Target sequence: MLTVYCDQLPNSYLLILASERQATDPHALARALGRAGRSGKTSVWVDCSLLALADATPDTGLLLRAYHEAFAARGIEMVVAHASPELRQCLVGPRSKPGPALVDSLVDASNFKLLPALE

Starting antibody Fv: VH: QVQLQQSGADLVRPGASVKLSCTASGFTFTNYLMHWVKQRPEQGLEWIGRILPGNGDTKYAPKFQDKATLTADTSSNTAYLQLSSLTSEDTAVYYCGRGLFIDSWGQGTTLTVSS VL: DIVMTQSQKLMSTSVGDRVSITCKASQIIEIHVAWYQQKPGQSPKPLIYLRSYRHTGVPDRFTGSGSGTDFTLTINNVQSDDLADYFCLQTYSGTYTFGAGTKLELK

Modelled complex:
Amino acid sequence: MLTVYCDQLPNSYLLILASERQATDPHALARALGRAGRSGKTSVWVDCSLLALADATPDTGLLLRAYHEAFAARGIEMVVAHASPELRQCLVGPRSKPGPALVDSLVDASNFKLLPALE
Amino acid sequence: QVQLQQSGADLVRPGASVKLSCTASGFTFTNYLMHWVKQRPEQGLEWIGRILPGNGDTKYAPKFQDKATLTADTSSNTAYLQLSSLTSEDTAVYYCGRGLFIDSWGQGTTLTVSS
Amino acid sequence: DIVMTQSQKLMSTSVGDRVSITCKASQIIEIHVAWYQQKPGQSPKPLIYLRSYRHTGVPDRFTGSGSGTDFTLTINNVQSDDLADYFCLQTYSGTYTFGAGTKLELK
Repeated sequence: MLTVYCDQLPNSYLLILASERQATDPHALARALGRAGRSGKTSVWVDCSLLALADATPDTGLLLRAYHEAFAARGIEMVVAHASPELRQCLVGPRSKPGPALVDSLVDASNFKLLPALE
Repeated sequence: QVQLQQSGADLVRPGASVKLSCTASGFTFTNYLMHWVKQRPEQGLEWIGRILPGNGDTKYAPKFQDKATLTADTSSNTAYLQLSSLTSEDTAVYYCGRGLFIDSWGQGTTLTVSS
Repeated sequence: DIVMTQSQKLMSTSVGDRVSITCKASQIIEIHVAWYQQKPGQSPKPLIYLRSYRHTGVPDRFTGSGSGTDFTLTINNVQSDDLADYFCLQTYSGTYTFGAGTKLELK
């Protein structure tokens, strides 16, 4: 099951997607993306390094793409790090305009702390 | 290919209980929400509730809190809707659906409650 | 609970027209609206999810739009095959709710 941890950096809103055995909120990512969009930050960073393949469903990829498009219309950039090959396929989709930026790691995120997603 | 195969039509008496089934294939059953939706003749769609089969977590619409029970069997990839204390108001077609956005639907099960 | 209101219960149209079916949420739901088509005797067919994403196989003459609370399903160049009931659904909260539906019929 997917849990989302959040942290605010000077210009970015950071989401860390993690596979957790006892996560109970199937809407955690949608809520976190909504909070990121309301944060006033100019970029949203999504780190998938703790996300197991089984939890990177097509719904996850679609939700990220939809928010990328909504953010782009408002001048907010989305960057996705450590996306599995399967998740990358969902994010770049053959029929879409450019998806979120895909990177191997968030090198500049080395000093952040994990925060639980709060609702 | 995603498929949701529902149990066949059922005729039951008032006051009884019934358990409708929805068997899933073509996806990892434990990772997708399974929804149930009611439609009475010439009426709209009513969301009953959903279950996450991987942990059994359920959510119900308030109207159905005391009427419906959702369960899932991960060994058979089958979601169940149990309806209790049946009345004529429970006569409807019942659909199962998959995912955050209900992007796949079963064929529906017609339930008739008649004396 | 979030109430989804489809104020038009019945709409009459002609083949070739553009039709807009509206749905209003009782609170801001961001982009979390889906649209379904249903013909008599059939399961609902997914059309649009997350406001504007077409489901696989849905013709591009179906488009979804809107902001915050006000959402629209637009059918361009209506075909006779498009005559059906149309339902919106909010997927924002943990307790999903459908609109009451809009029936599209031929003039």

The target was a STAS domain-containing protein from Hymenobacter. Binder residues carry H: for the heavy chain or L: for the light chain, and target residues have no prefix. Numbering runs sequentially along each chain, not by an antibody scheme.

The site joined a loop containing P26 and H27 to a helical surface running from P58 to A70. In the starting design, CDR-H3 spanned the two, with H:L100 against H27 and D59, while L:Y96 also met H27. Other light-chain residues covered the nonpolar patch of L62, L63, A66 and Y67, and L:E30 formed a salt bridge with R38. All structures and effects on binding described here were computed from predictions of the interface, not measured.

## Mutant 1

H:L52K/L:Y96I gave a far worse predicted binder. H:L52 in CDR-H2 had rested against M1, and L:Y96 in CDR-L3 against H27. One change put a charge at a nonpolar contact and the other removed an aromatic ring. The mutant could not be placed reliably on the target, and neither change could be singled out.

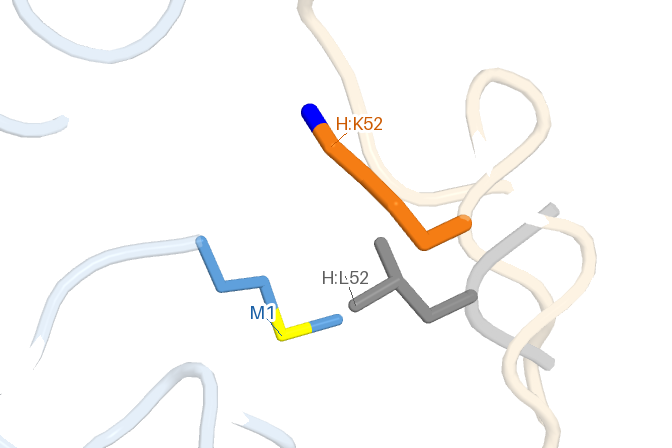
H:L52K beside target M1, with the old side chain in gray, the new one in orange and the target in blue. Here and below, any dashes link polar atoms that lie close in one sampled model; only those that persist from model to model count as bonds in the text.

## Mutant 2

Against the running best, still the starting design, the predicted outcome for H:L100I was a large loss. The leucine had contacted H27 and D59, with its backbone hydrogen-bonded to D59; isoleucine yielded no dependable pose. Since the two are isomers, shape was the likely problem: branching next to the backbone may have distorted CDR-H3.

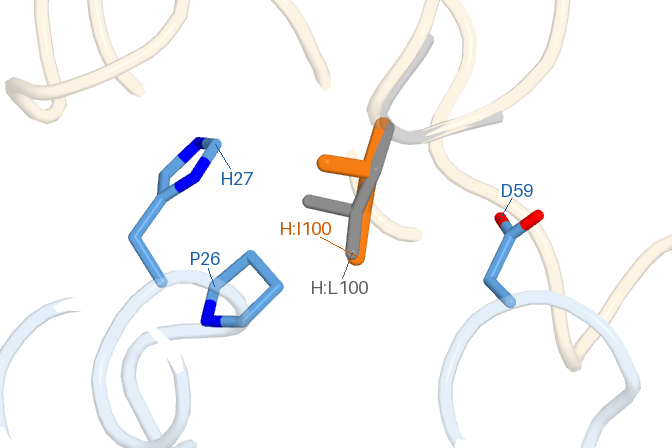
H:L100I with target P26, H27 and D59.

## Mutant 3

When H:L33M was introduced, predicted binding stayed about the same. This CDR-H1 position lay against P26 with either side chain, suggesting that both supplied enough nonpolar surface. New contacts from H:N31 to T57 and H:L52 to P26 brought no clear benefit, and the change was not kept.

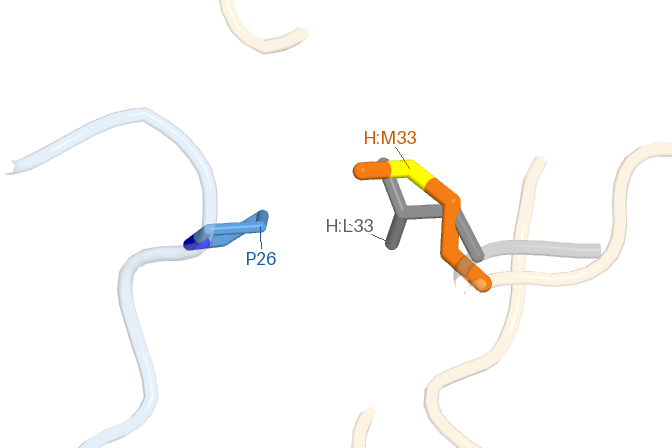
H:L33M beside target P26.

## Mutant 4

H:L100G was flagged for a steep drop in predicted affinity. Glycine removed the side chain that had reached H27 and D59, and no reliable complex emerged. Its flexibility may also have loosened the backbone that bonded to D59.

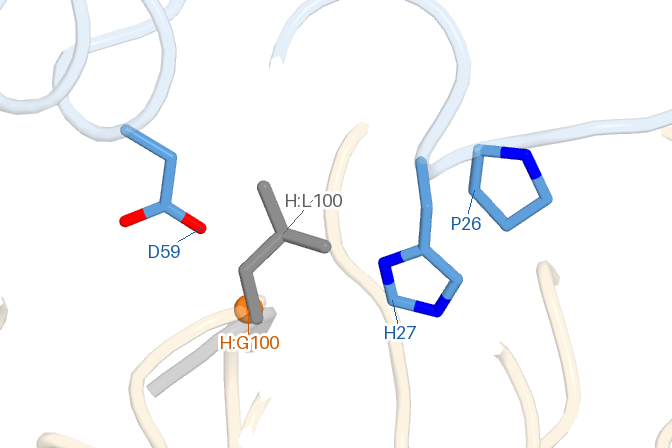
H:L100G with target P26, H27 and D59.

## Mutant 5

Modelled binding with L:Y96R worsened sharply. The tyrosine that had lain against H27 became a flexible, positively charged residue, and the binding pose became uncertain. This single change showed that the position was sensitive by itself. Both isoleucine and arginine had now appeared in large losses, consistent with H27 favoring an aromatic partner here.

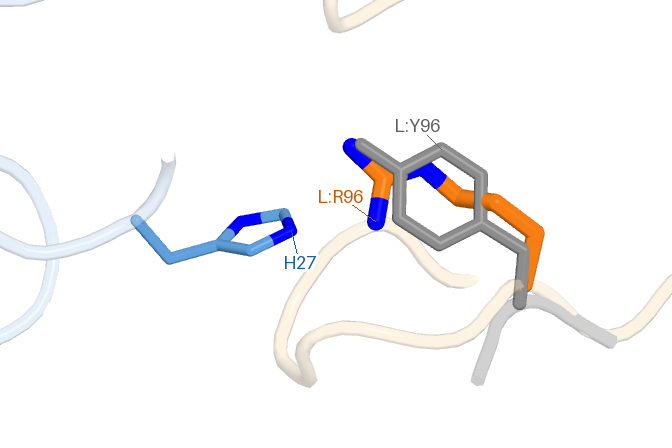
L:Y96R, laid onto the earlier design's pose, beside target H27.

## Mutant 6

H:D57N/L:G94E gave a better predicted binder and became the running best. Position H:57 only grazed T24 before and after, but lost its negative charge. In CDR-L3, a glycine that had hardly reached H27 became a glutamate forming a salt bridge with R31, although it also sat near the negative D25. The new ion pair was a plausible contributor, but neither change was tested alone.

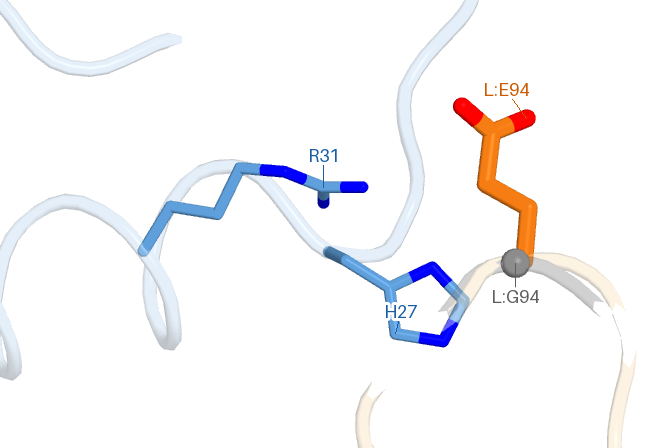
L:G94E with target H27 and R31.

## Mutant 7

Compared with the new running best, the computed outcome for H:N55T/H:F101Y was a loss. Position H:55 traded a marginal contact with A23 for one with R21. H:F101 had touched D59, L62 and L63, whereas tyrosine kept only D59, and neighboring H:L100 lost both its packing and its hydrogen bond to D59. A hydroxyl may have been unwelcome beside the two target leucines, though H:N55T could have contributed.

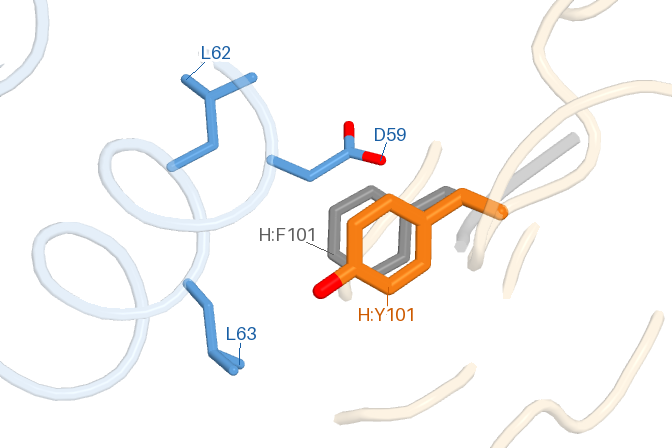
H:F101Y with target D59, L62 and L63.

## Mutant 8

With H:Y32N/H:L100M introduced, binding was predicted to stay about the same, and neither change was kept. Asparagine gave up the tyrosine's faint contacts with T57, P58 and D59. Methionine preserved the packing and backbone bond to D59 while exchanging P26 for H27 and L63. Unlike isoleucine or glycine, it offers length without a branch next to the backbone, which may explain why it was tolerated.

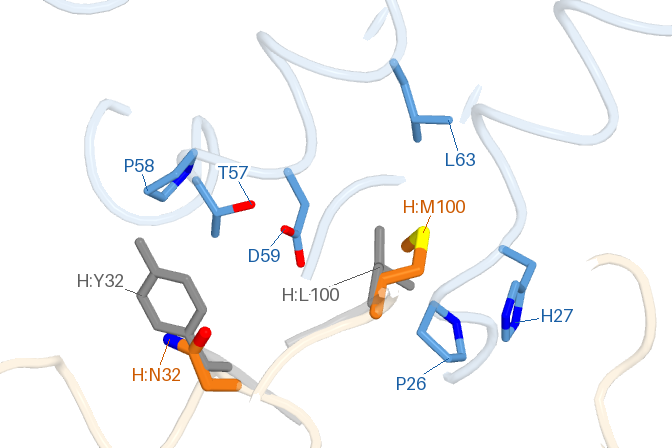
H:Y32N/H:L100M with target P26, H27, T57, P58, D59 and L63.

## Mutant 9

L:Y92L registered a large fall in predicted affinity. This CDR-L3 tyrosine had only brushed H27, yet leucine left the complex without a trustworthy pose. Direct contacts did not explain the result; the ring may have supported the shape of the loop.

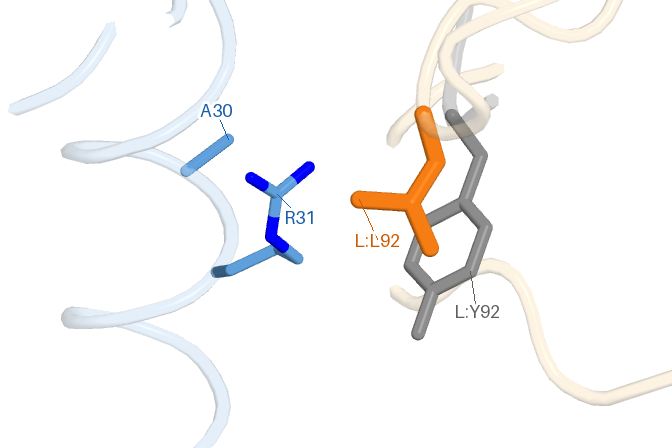
L:Y92L with target A30 and R31.

## Mutant 10

Predicted binding with L:E30D worsened. The shorter acid in CDR-L1 kept both the salt bridge to R38 and the hydrogen bond to Y67, while L:Y53 lost its packing against E69. Reaching the same partners with one less methylene may have shifted the light chain.

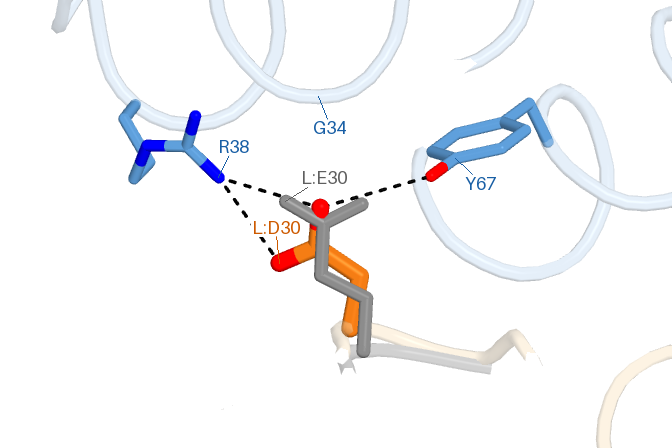
L:E30D with target G34, R38 and Y67.

## Mutant 11

L:Y53N produced a better predicted binder and was carried forward. The CDR-L2 tyrosine had lain against R65, A66 and E69, hydrogen-bonding to E69 and the R65 backbone. Asparagine merely skimmed A66 and E69. Elsewhere, H:N57 settled against T24 and H:F101 lost contact with D59. The local contacts did not explain the gain, though a smaller residue may have let the whole Fv sit more comfortably.

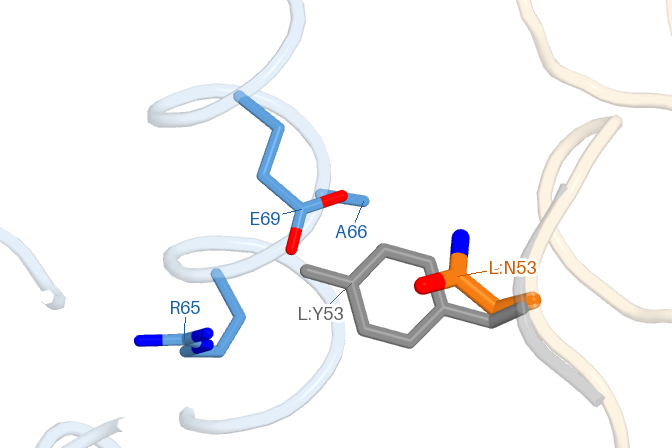
L:Y53N with target R65, A66 and E69.

## Mutant 12

Relative to the running best, the modelled outcome for H:L52N was a gain, and the change was kept. Leucine had by now been touching M1, T24 and P26. Asparagine retained only M1, while H:F101 recovered its contact with D59. A compact polar side chain may have suited this spot near the target's N terminus better than a greasy one.

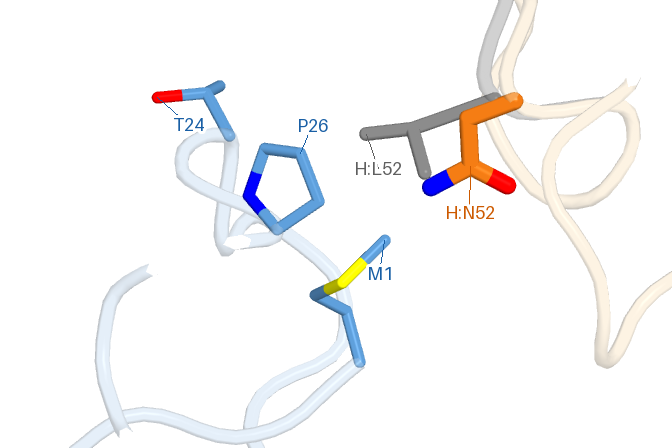
H:L52N with target M1, T24 and P26.

## Mutant 13

When H:N52L/L:E94S was introduced, predicted binding weakened. The restored leucine still met M1. L:E94, by then near D25 without its R31 bridge, became a serine with slight contacts to H27 and R31. In CDR-H3, H:L100 lost P26, and H:F101 lost D59 and L63. Undoing the previous gain could have accounted for the decline, so the serine's own effect remained unclear.

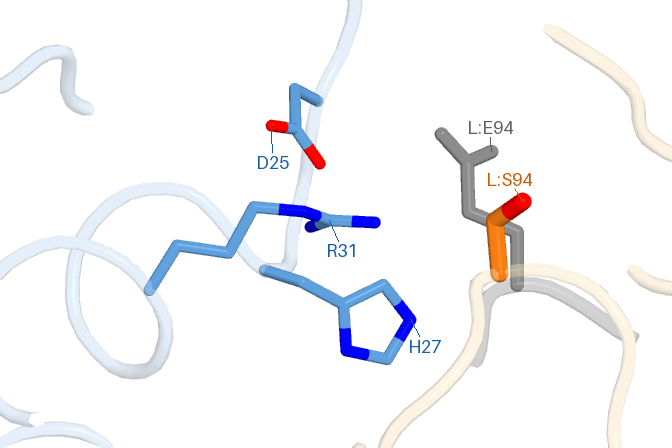
L:E94S with target D25, H27 and R31.

## Mutant 14

H:N52V/L:L50W was flagged as far lower in predicted affinity. Valine scarcely reached M1 and P26, while tryptophan added L62 to the contacts L:L50 had made with L63 and A66. Meanwhile, H:N55 lost a hydrogen bond to the A23 backbone, and H:L100 came away from P26 and H27. The bulky ring may have levered the heavy chain off the target loop, but valine could also have been responsible.

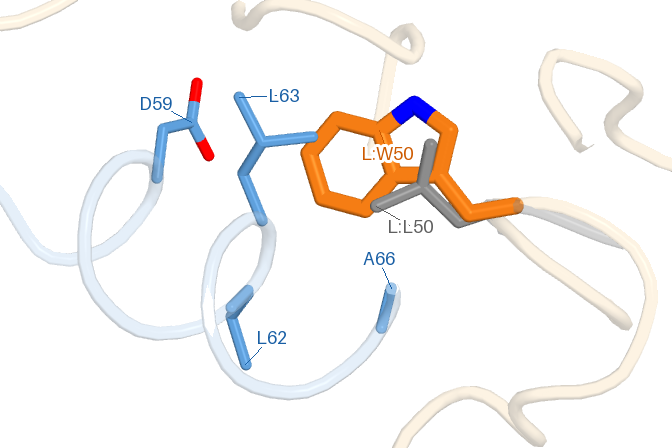
L:L50W with target D59, L62, L63 and A66.

## Mutant 15

Computed binding with L:E30D/L:H32D improved, and both changes joined the running best. L:D30 kept the R38 salt bridge but released Y67, while L:D32 hydrogen-bonded to Y67 without the histidine's packing. L:I31 gained A70 and the L:T91 backbone bonded to H27, although H:N55 lost its bond to A23.

L:E30D alone had been unfavorable in an earlier background, so its effect may have depended on its neighbors. Shortening both side chains perhaps let the light chain settle closer.

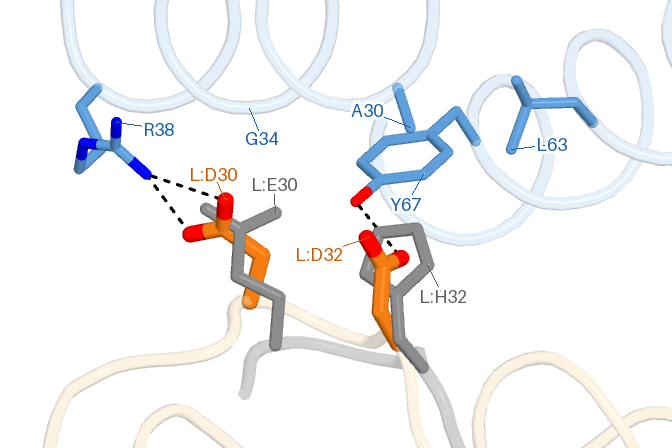
L:E30D/L:H32D with target A30, G34, R38, L63 and Y67.

## Mutant 16

L:T91R made a far worse predicted binder. Threonine had bonded to H27 through its backbone, which arginine could in principle also do, yet no convincing pose was found. The long, charged side chain probably lacked room at this part of the interface.

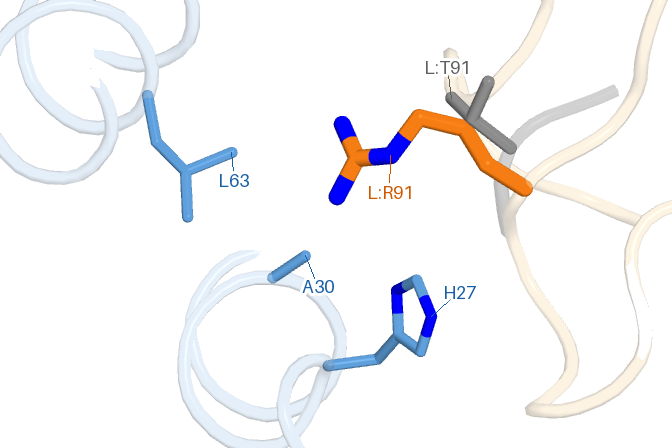
L:T91R with target H27, A30 and L63.

## Mutant 17

Against the running best, the predicted outcome for H:N31D was a wash, and the change was not kept. Aspartate preserved this CDR-H1 position's contact with T57 and added P58. The similar shapes apparently served equally well, with or without a charge.

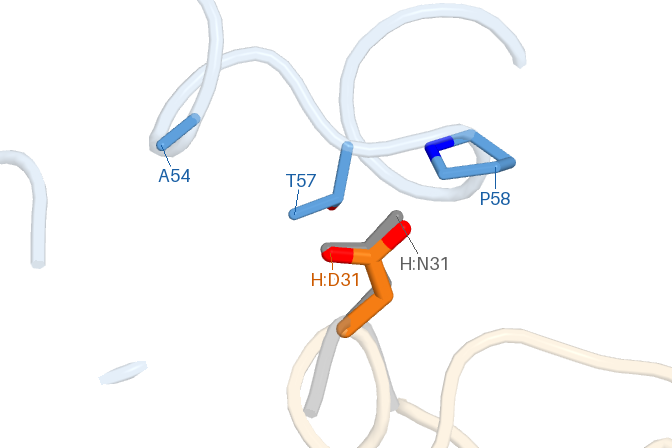
H:N31D with target A54, T57 and P58.

## The final design and what the target favors

The overall best was mutant 15, carrying H:L52N/H:D57N/L:E30D/L:H32D/L:Y53N/L:G94E. It was predicted to bind far better than the starting design, with a confidently modelled interface.

Final sequence: VH: QVQLQQSGADLVRPGASVKLSCTASGFTFTNYLMHWVKQRPEQGLEWIGRINPGNGNTKYAPKFQDKATLTADTSSNTAYLQLSSLTSEDTAVYYCGRGLFIDSWGQGTTLTVSS VL: DIVMTQSQKLMSTSVGDRVSITCKASQIIDIDVAWYQQKPGQSPKPLIYLRSNRHTGVPDRFTGSGSGTDFTLTINNVQSDDLADYFCLQTYSETYTFGAGTKLELK

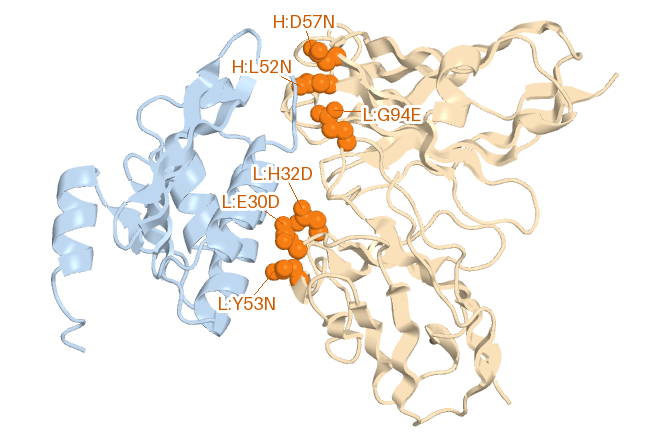
The whole final complex, with the target in pale blue, the binder in pale orange and side chains that differ from the start as orange spheres.

The predictions favored a nonpolar center with closely matched shapes. Position H:100 suited leucine, or possibly methionine, lying near H27 with its backbone bonded to D59. Phenylalanine at H:101 covered L62 and L63, while L:L50 and L:I31 extended the coverage along the helix. Around H27, the predictions favored keeping the tyrosines at L:92 and L:96 and the compact threonine at L:91.

Around that center, they favored polar residues: asparagines at H:52 and L:53, and paired aspartates at L:30 and L:32 facing R38 and Y67. H:N57 and L:E94 were favored as a pair, while H:31 and H:33 tolerated conservative changes.

The predictions argued against isoleucine or glycine at H:100, arginine at L:91 or L:96, leucine at L:92, and shortening L:E30 alone. Extra bulk at L:50 and a hydroxyl at H:101 were also suspect, though each was tested only alongside another change. Overall, they favored preserving the fit around H27, D59 and the nonpolar helix face over adding contacts at the rim.